Reshaping a minibinder against a mosquito phosphatase

The surface this binder covers belongs to pyridoxal phosphate phosphatase phospho2 from mosquitoes (Culicidae). Part of it is helical, with charged side chains set among hydrophobic ones, and part is made of loops that display histidines, a tyrosine and exposed backbone.

The target sequence is: MMSSRGRIMRRLAVFDFDHTISEHNTDIVVRDLLDQNLITPELKSIVRSCGWIPFMQRVCRLLHQNGFTPSDIMSAIRGIPEVPGIKACIAEMARNNFHIIIISDSNSEFIKTWNEFNDIEKYIHTTFTNPAKFNSNGLLEVHPFHNQTECNISSKNLCKGKILEDFLEKQFNEADTEYEKIFYIGDGKNDVCPMLRLTDNGYACPRDGYSCYDELNAAISKRSEPYDAKILRWRNGSHLTNLIWREL

The binder has 65 residues and meets this surface with two helices joined by a loop. It starts as: MNKTRKEKINEKLEKVGHKVEDPIFELEEISKKLKPDPEQETRAIVINMIDSLQKVAQGIDKAQQ

All structures and effects on binding here are computed rather than measured, so they may be mistaken. Each step makes substitutions in the binder, starting from the best design so far, and is judged against that design.

Problem: Is R43→H predicted to enhance affinity, reduce it or leave it alone?

Solution: It greatly enhances predicted affinity and is carried forward. In helix 2, the arginine forms a salt bridge with target E23 and hydrogen bonds to target H24 and Y210, but sits near the target's positive R207. Histidine rests against target H19 and Y210 and keeps the bond to the tyrosine. A compact, mostly neutral ring probably fits better here while relieving charge repulsion.

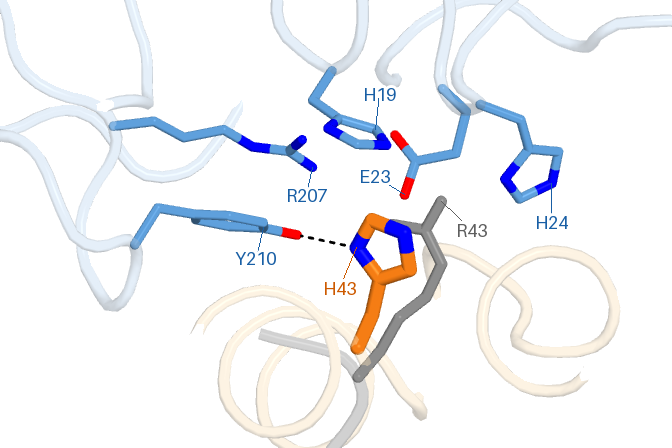
R43→H, with the old side chain in gray, the new one in orange and target H19, E23, H24, R207 and Y210 in blue. In every panel, a dashed line is a polar contact in that particular model; the text goes by what most predictions agree on, which may be fewer bonds.

Problem: Does I47→Q make a better, worse or equivalent predicted binder?

Solution: A far worse one in the prediction, so isoleucine stays. This helix 2 residue lies against target H19 and Y210. The variant cannot be placed reliably, but a polar amide is plausibly a poor replacement for hydrocarbon against those rings.

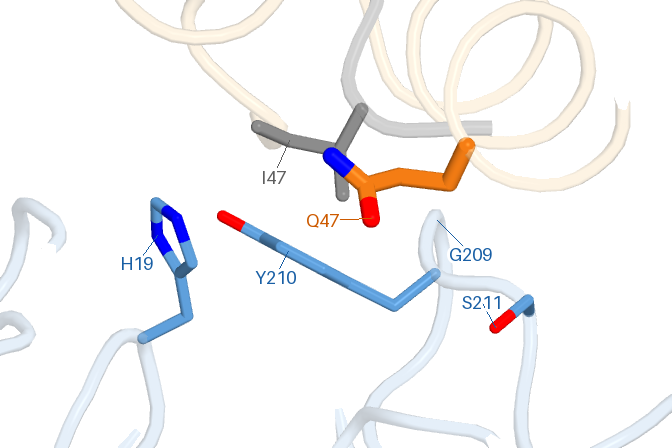
I47→Q beside target H19, G209, Y210 and S211.

Problem: Should E14→Y/I47→L take priority when choosing binders to make?

Solution: No, predicted binding falls sharply, and the pair is dropped. Binder E14, in helix 1, normally forms a salt bridge with target R48, while binder I47 touches target H19 and Y210. Tyrosine cannot supply that charge pairing, but with two substitutions and no trustworthy placement, this step alone cannot assign blame.

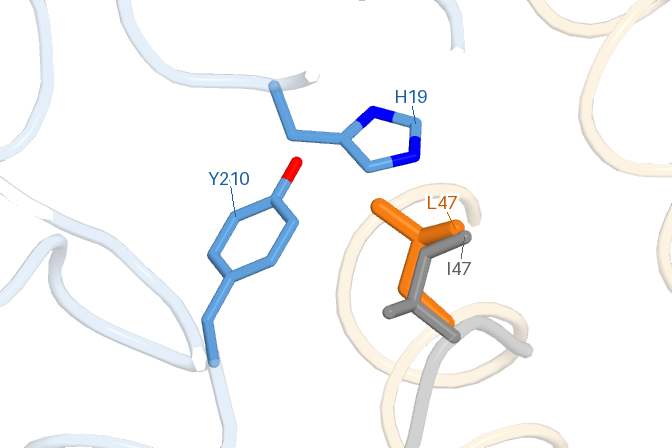
I47→L beside target H19 and Y210.

Problem: Is E21→D/E29→R likely to make the binder stickier?

Solution: Yes, it is predicted to be stickier, and both helix 1 substitutions are kept. The shorter aspartate retains the salt bridge to target R48 and contact with target K44, and now leans on that arginine instead of target S45. At binder position 29, a glutamate close to the target's negative D32 becomes an arginine touching target Q36. Binder A57 also reaches target R48. Either closer packing or reduced repulsion could account for the gain.

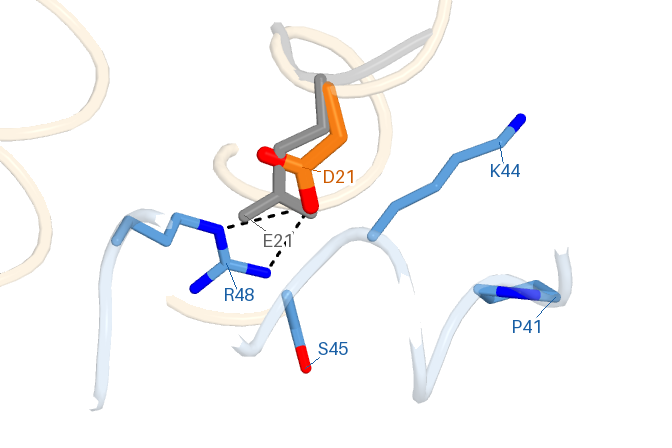
E21→D among target P41, K44, S45 and R48.

Problem: Does E28→Q give better predicted affinity than the best design so far?

Solution: No, computed affinity is about equal, and glutamate stays. Both side chains reach from helix 1 to target I28 and R31. The salt bridge to that arginine becomes a hydrogen bond, suggesting that a neutral polar partner is enough.

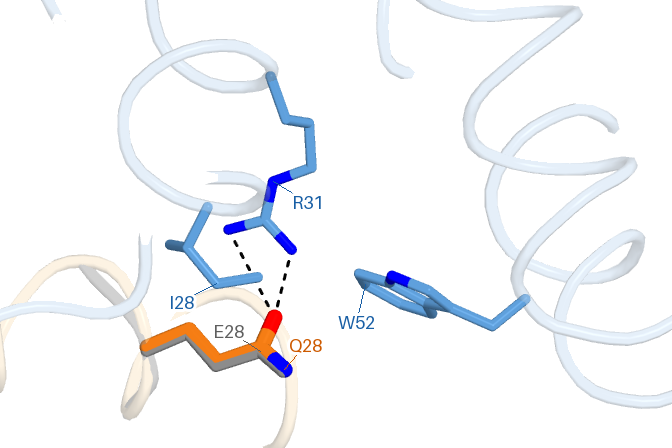
E28→Q with target I28, R31 and W52.

Problem: How should D21→G/L34→F be categorised: affinity-enhancing, reducing or neutral?

Solution: It is predicted to be strongly affinity-reducing and is set aside. Glycine gives up the salt bridge to target R48 and the packing against target K44 and R48, and binder H18, K32 and A57 lose contacts too. Binder loop position 34 only grazes target H24 with either side chain. Glycine, which also tends to destabilise helices, is the likelier cause, though it is not tested alone.

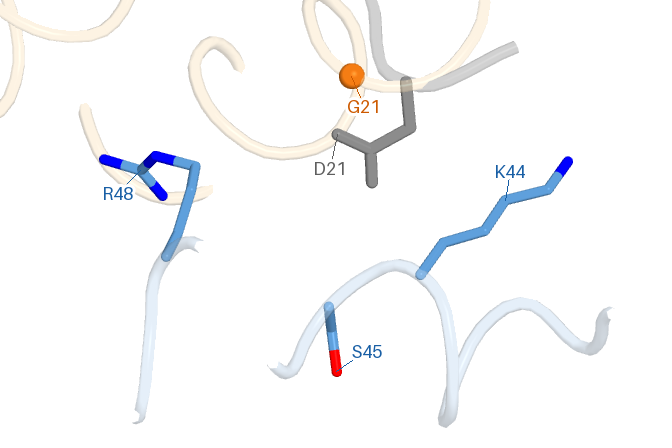
D21→G near target K44, S45 and R48.

Problem: Is the R29→K variant better, worse or equivalent?

Solution: It is predicted to bind equivalently, so arginine remains. Arginine rests against target Q36, whereas lysine hydrogen bonds to it. Both avoid putting a negative charge near target D32, which may be why they are interchangeable.

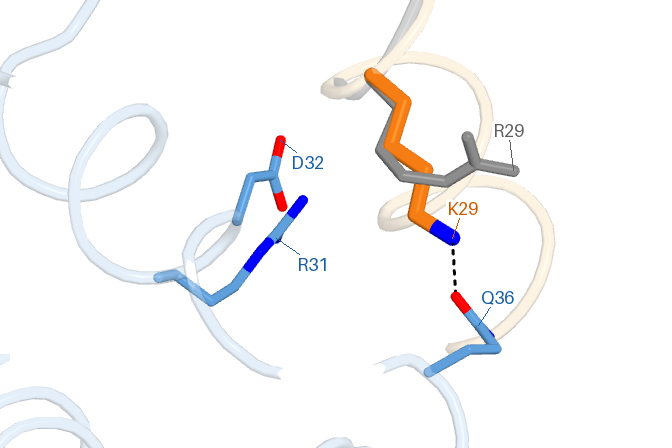
R29→K near target R31, D32 and Q36.

Problem: Does K32→T/D37→G deserve priority?

Solution: Yes, predicted binding rises, and the pair joins the best design so far. Threonine, late in helix 1, loses lysine's salt bridge to target D32 but keeps the packing against target H24, I28 and V29 and a backbone hydrogen bond to that histidine. In the binder's loop, D37 has no steady partner, and glycine merely brushes target P84. New backbone hydrogen bonds link binder F25 to target R31 and binder L34 to target H24. The binder may settle more comfortably, but neither substitution can take sole credit.

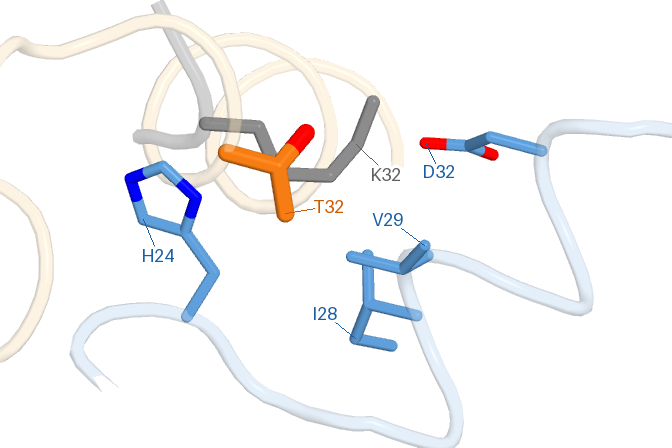
K32→T with target H24, I28, V29 and D32.

Problem: Is I47→V/N48→T likely to tighten the binder's hold?

Solution: No, the modelled hold is about unchanged, and neither is kept. Valine still meets target H19 and Y210. Next door on helix 2, threonine loses asparagine's hydrogen bonds to the backbone of target G209 and S211. Those bonds may be dispensable, or offset by new contacts between binder H43 and target E23.

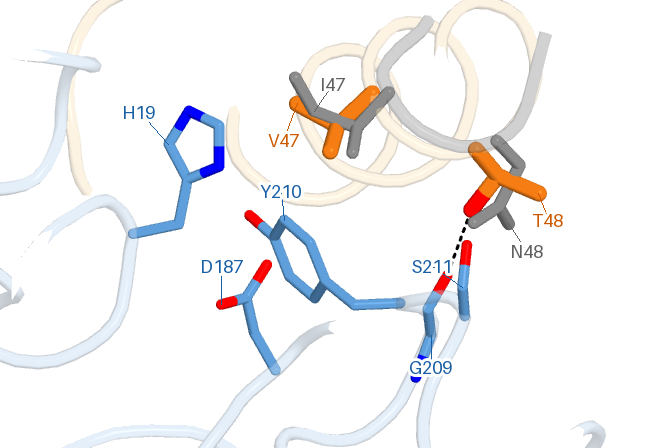
I47→V/N48→T beside target H19, G209, Y210 and S211.

Problem: Does A44→S beat the best design so far on affinity?

Solution: No, predicted affinity is about level, so alanine stays. Both small residues sit on helix 2 against target G209 and Y210, and the added hydroxyl finds no hydrogen bond across the interface.

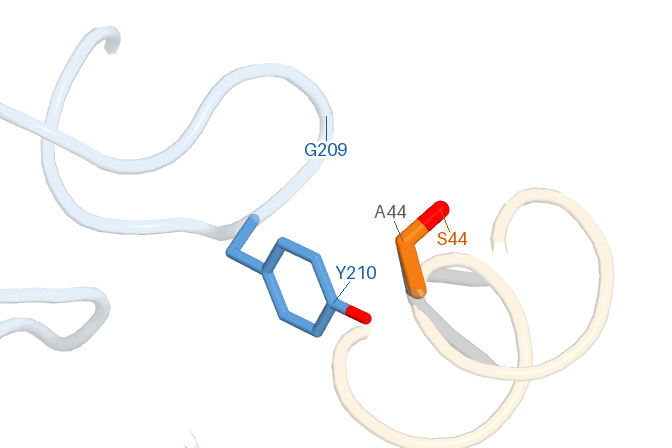
A44→S beside target G209 and Y210.

Problem: Does F25→N/S31→N count as enhancing, reducing or neutral for affinity?

Solution: It reduces predicted affinity steeply and is discarded. Binder F25 nestles among target I39, V47, F55, R31 and K44, while binder S31, also in helix 1, hardly reaches target H24. The variant has no dependable modelled arrangement. Losing the large hydrophobic ring is the natural suspect, although the two effects are not separated.

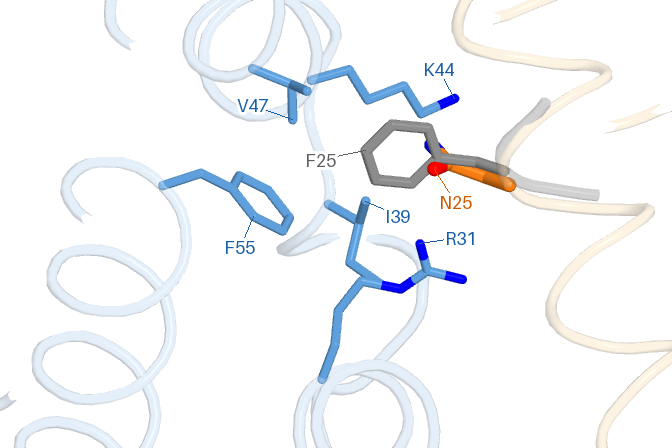
F25→N, laid onto the earlier design's pose, with target R31, I39, K44, V47 and F55.

Problem: How does F25→Y compare: better, worse or equivalent?

Solution: Its predicted binding is equivalent, and phenylalanine is retained. Tyrosine still lies against target R31, I39 and K44, but lacks the contacts with target V47 and F55 and the backbone hydrogen bond. An aromatic ring in this patch seems to matter more than its exact contacts.

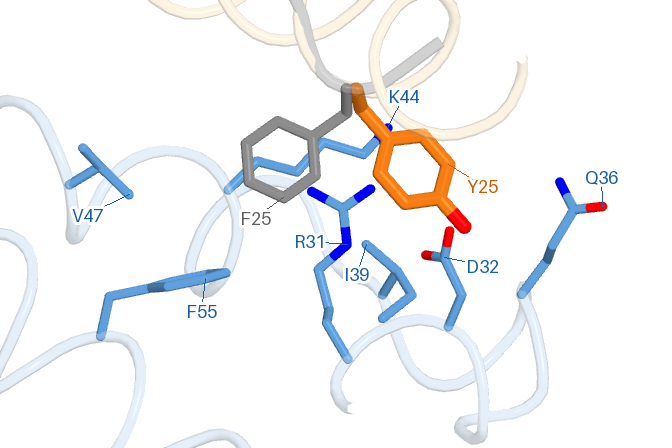
F25→Y among target R31, I39, K44, V47 and F55.

Problem: Should Q40→E move up the list of binders to make?

Solution: There is no particular reason, as predicted binding is about the same, and glutamine stays. From helix 2, it hydrogen bonds to target R207 and the backbone of target R235. Glutamate only skims these arginines, so opposite charges nearby do not guarantee a salt bridge. A new bond from binder H43 to the backbone of target E23 may compensate.

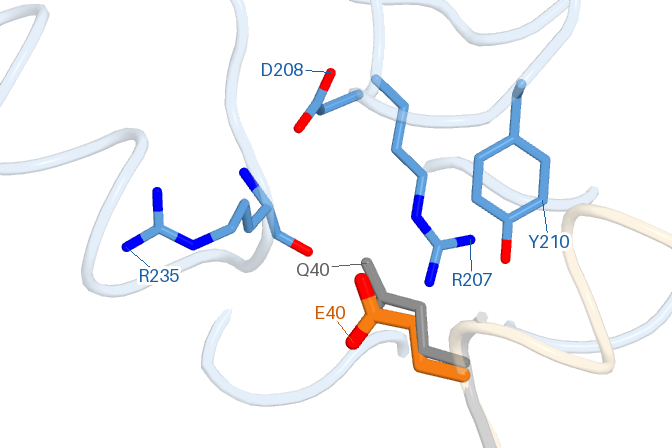
Q40→E near target R207, D208, Y210 and R235.

Problem: Is I47→L alone likely to make the binder stickier?

Solution: No, it is expected to stick about as well, and it is not adopted. Leucine covers target H19 and Y210 as isoleucine does. This points to E14→Y as the trouble in the earlier pair, though the surrounding design has since changed.

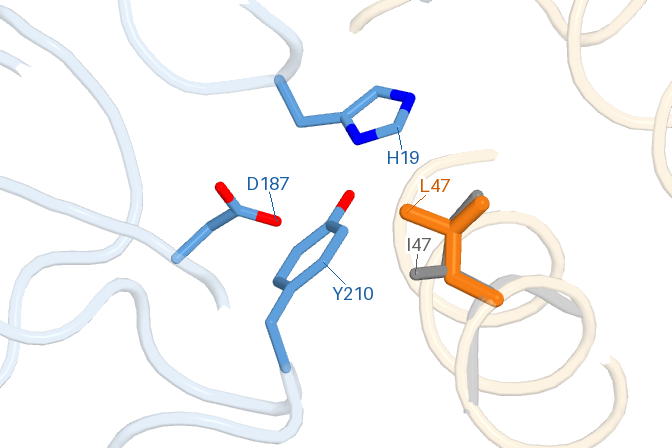
I47→L with target H19, D187 and Y210.

Problem: Does H18→Y/H43→N offer better affinity than the best design so far?

Solution: No, predicted affinity is much poorer, and both histidines stay. Binder H18, in helix 1, touches target P41, and binder H43 fits against target H19 and Y210. The variant's position is too uncertain to read contacts from. Asparagine may lack the ring's packing surface, or tyrosine may fit badly.

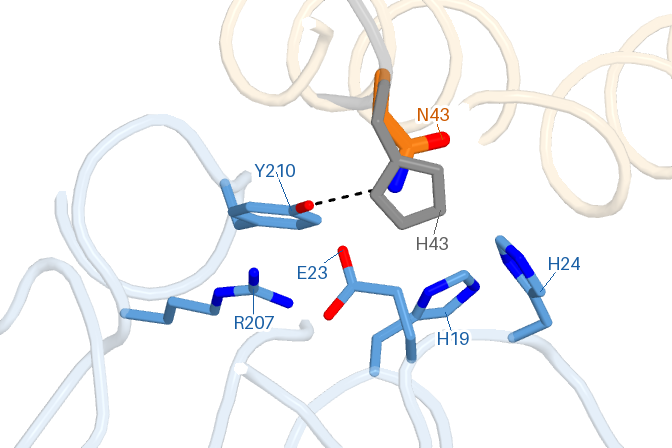
H43→N with target H19, E23, H24, R207 and Y210.

Problem: Is N48→K/D61→Y affinity-enhancing, affinity-reducing or affinity-neutral?

Solution: It is neutral in the prediction and is not kept. Lysine keeps a bond to the backbone of target G209, loses the one to target S211, touches target Y210 and forms a salt bridge with target D214. Late in helix 2, tyrosine retains aspartate's contact with target R48 and adds packing and a hydrogen bond at target S49. The contacts do not explain why nothing is gained.

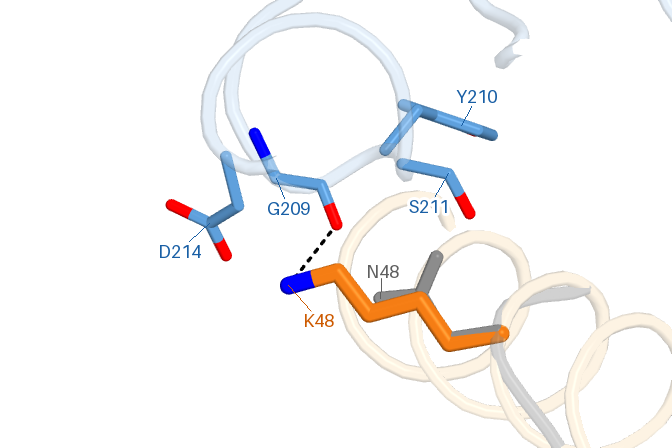
N48→K near target G209, Y210, S211 and D214.

Problem: Does D61→Y by itself give a better, worse or equivalent binder?

Solution: The computed result is equivalent, so aspartate remains. Tyrosine again adds contact with target S49 and bonds to its backbone. This suggests that the previous pair does not hide a gain cancelled by a loss.

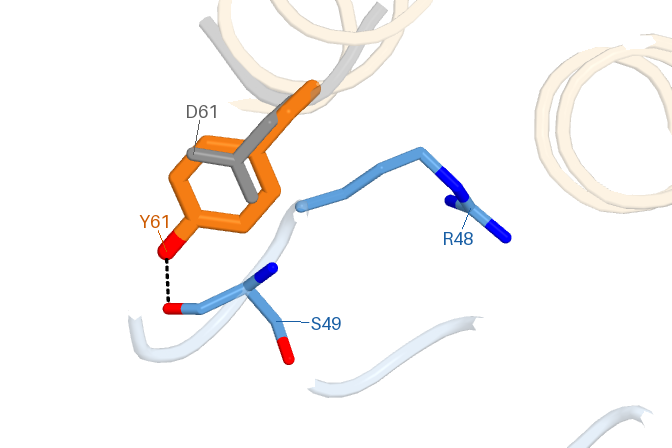
D61→Y beside target R48 and S49.

Problem: Is F25→W/H43→W one to prioritize?

Solution: No, predicted binding drops a long way, and the pair is rejected. Binder W25 keeps most of phenylalanine's neighbours, trading target V47 for L43. Binder W43 still meets target H19 and Y210 but loses the hydrogen bond to the tyrosine. Binder R29 also lets go of target Q36, and binder T32 stops packing against target H24. One or both bulky rings may be nudging the binder out of place.

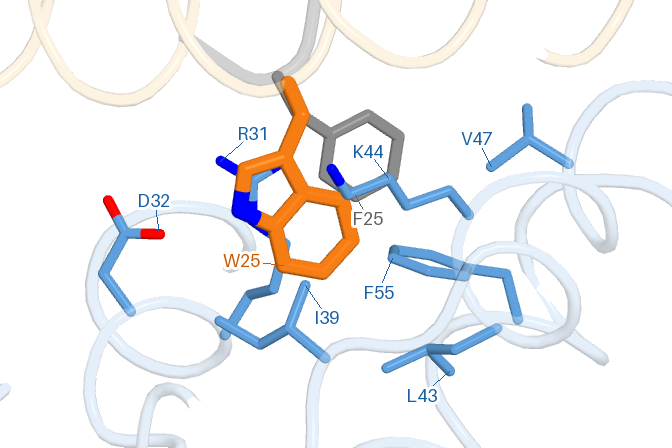
F25→W among target R31, I39, L43, K44, V47 and F55.

The best design overall carries E21→D/E29→R/K32→T/D37→G/R43→H. It is predicted to bind far better than the start, with a confidently modelled interface.

Its sequence is: MNKTRKEKINEKLEKVGHKVDDPIFELERISTKLKPGPEQETHAIVINMIDSLQKVAQGIDKAQQ

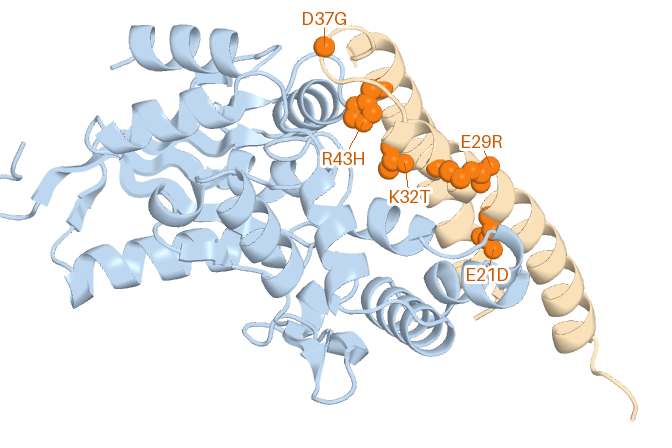
The final complex, with the target in pale blue, the binder in pale orange and side chains that differ from the start as orange spheres.

The predictions favor a binder that covers two patches. Against target H19 and Y210, they prefer histidine to arginine at binder position 43 and call for a hydrophobic side chain at 47, where isoleucine, leucine and valine all appear acceptable and glutamine does not. Against the patch around target I39, they favor phenylalanine or tyrosine at binder position 25.

Around these anchors, the favored design keeps acids at binder positions 14 and 21 facing target R48, a positive residue at 29, and threonine at 32 together with glycine at 37. Extra polar contacts at binder positions 48 and 61 bring no predicted benefit. On the less certain evidence of paired substitutions, the predictions argue against tyrosine at binder position 14, glycine at 21, and either asparagine or bulky tryptophan at 25 and 43.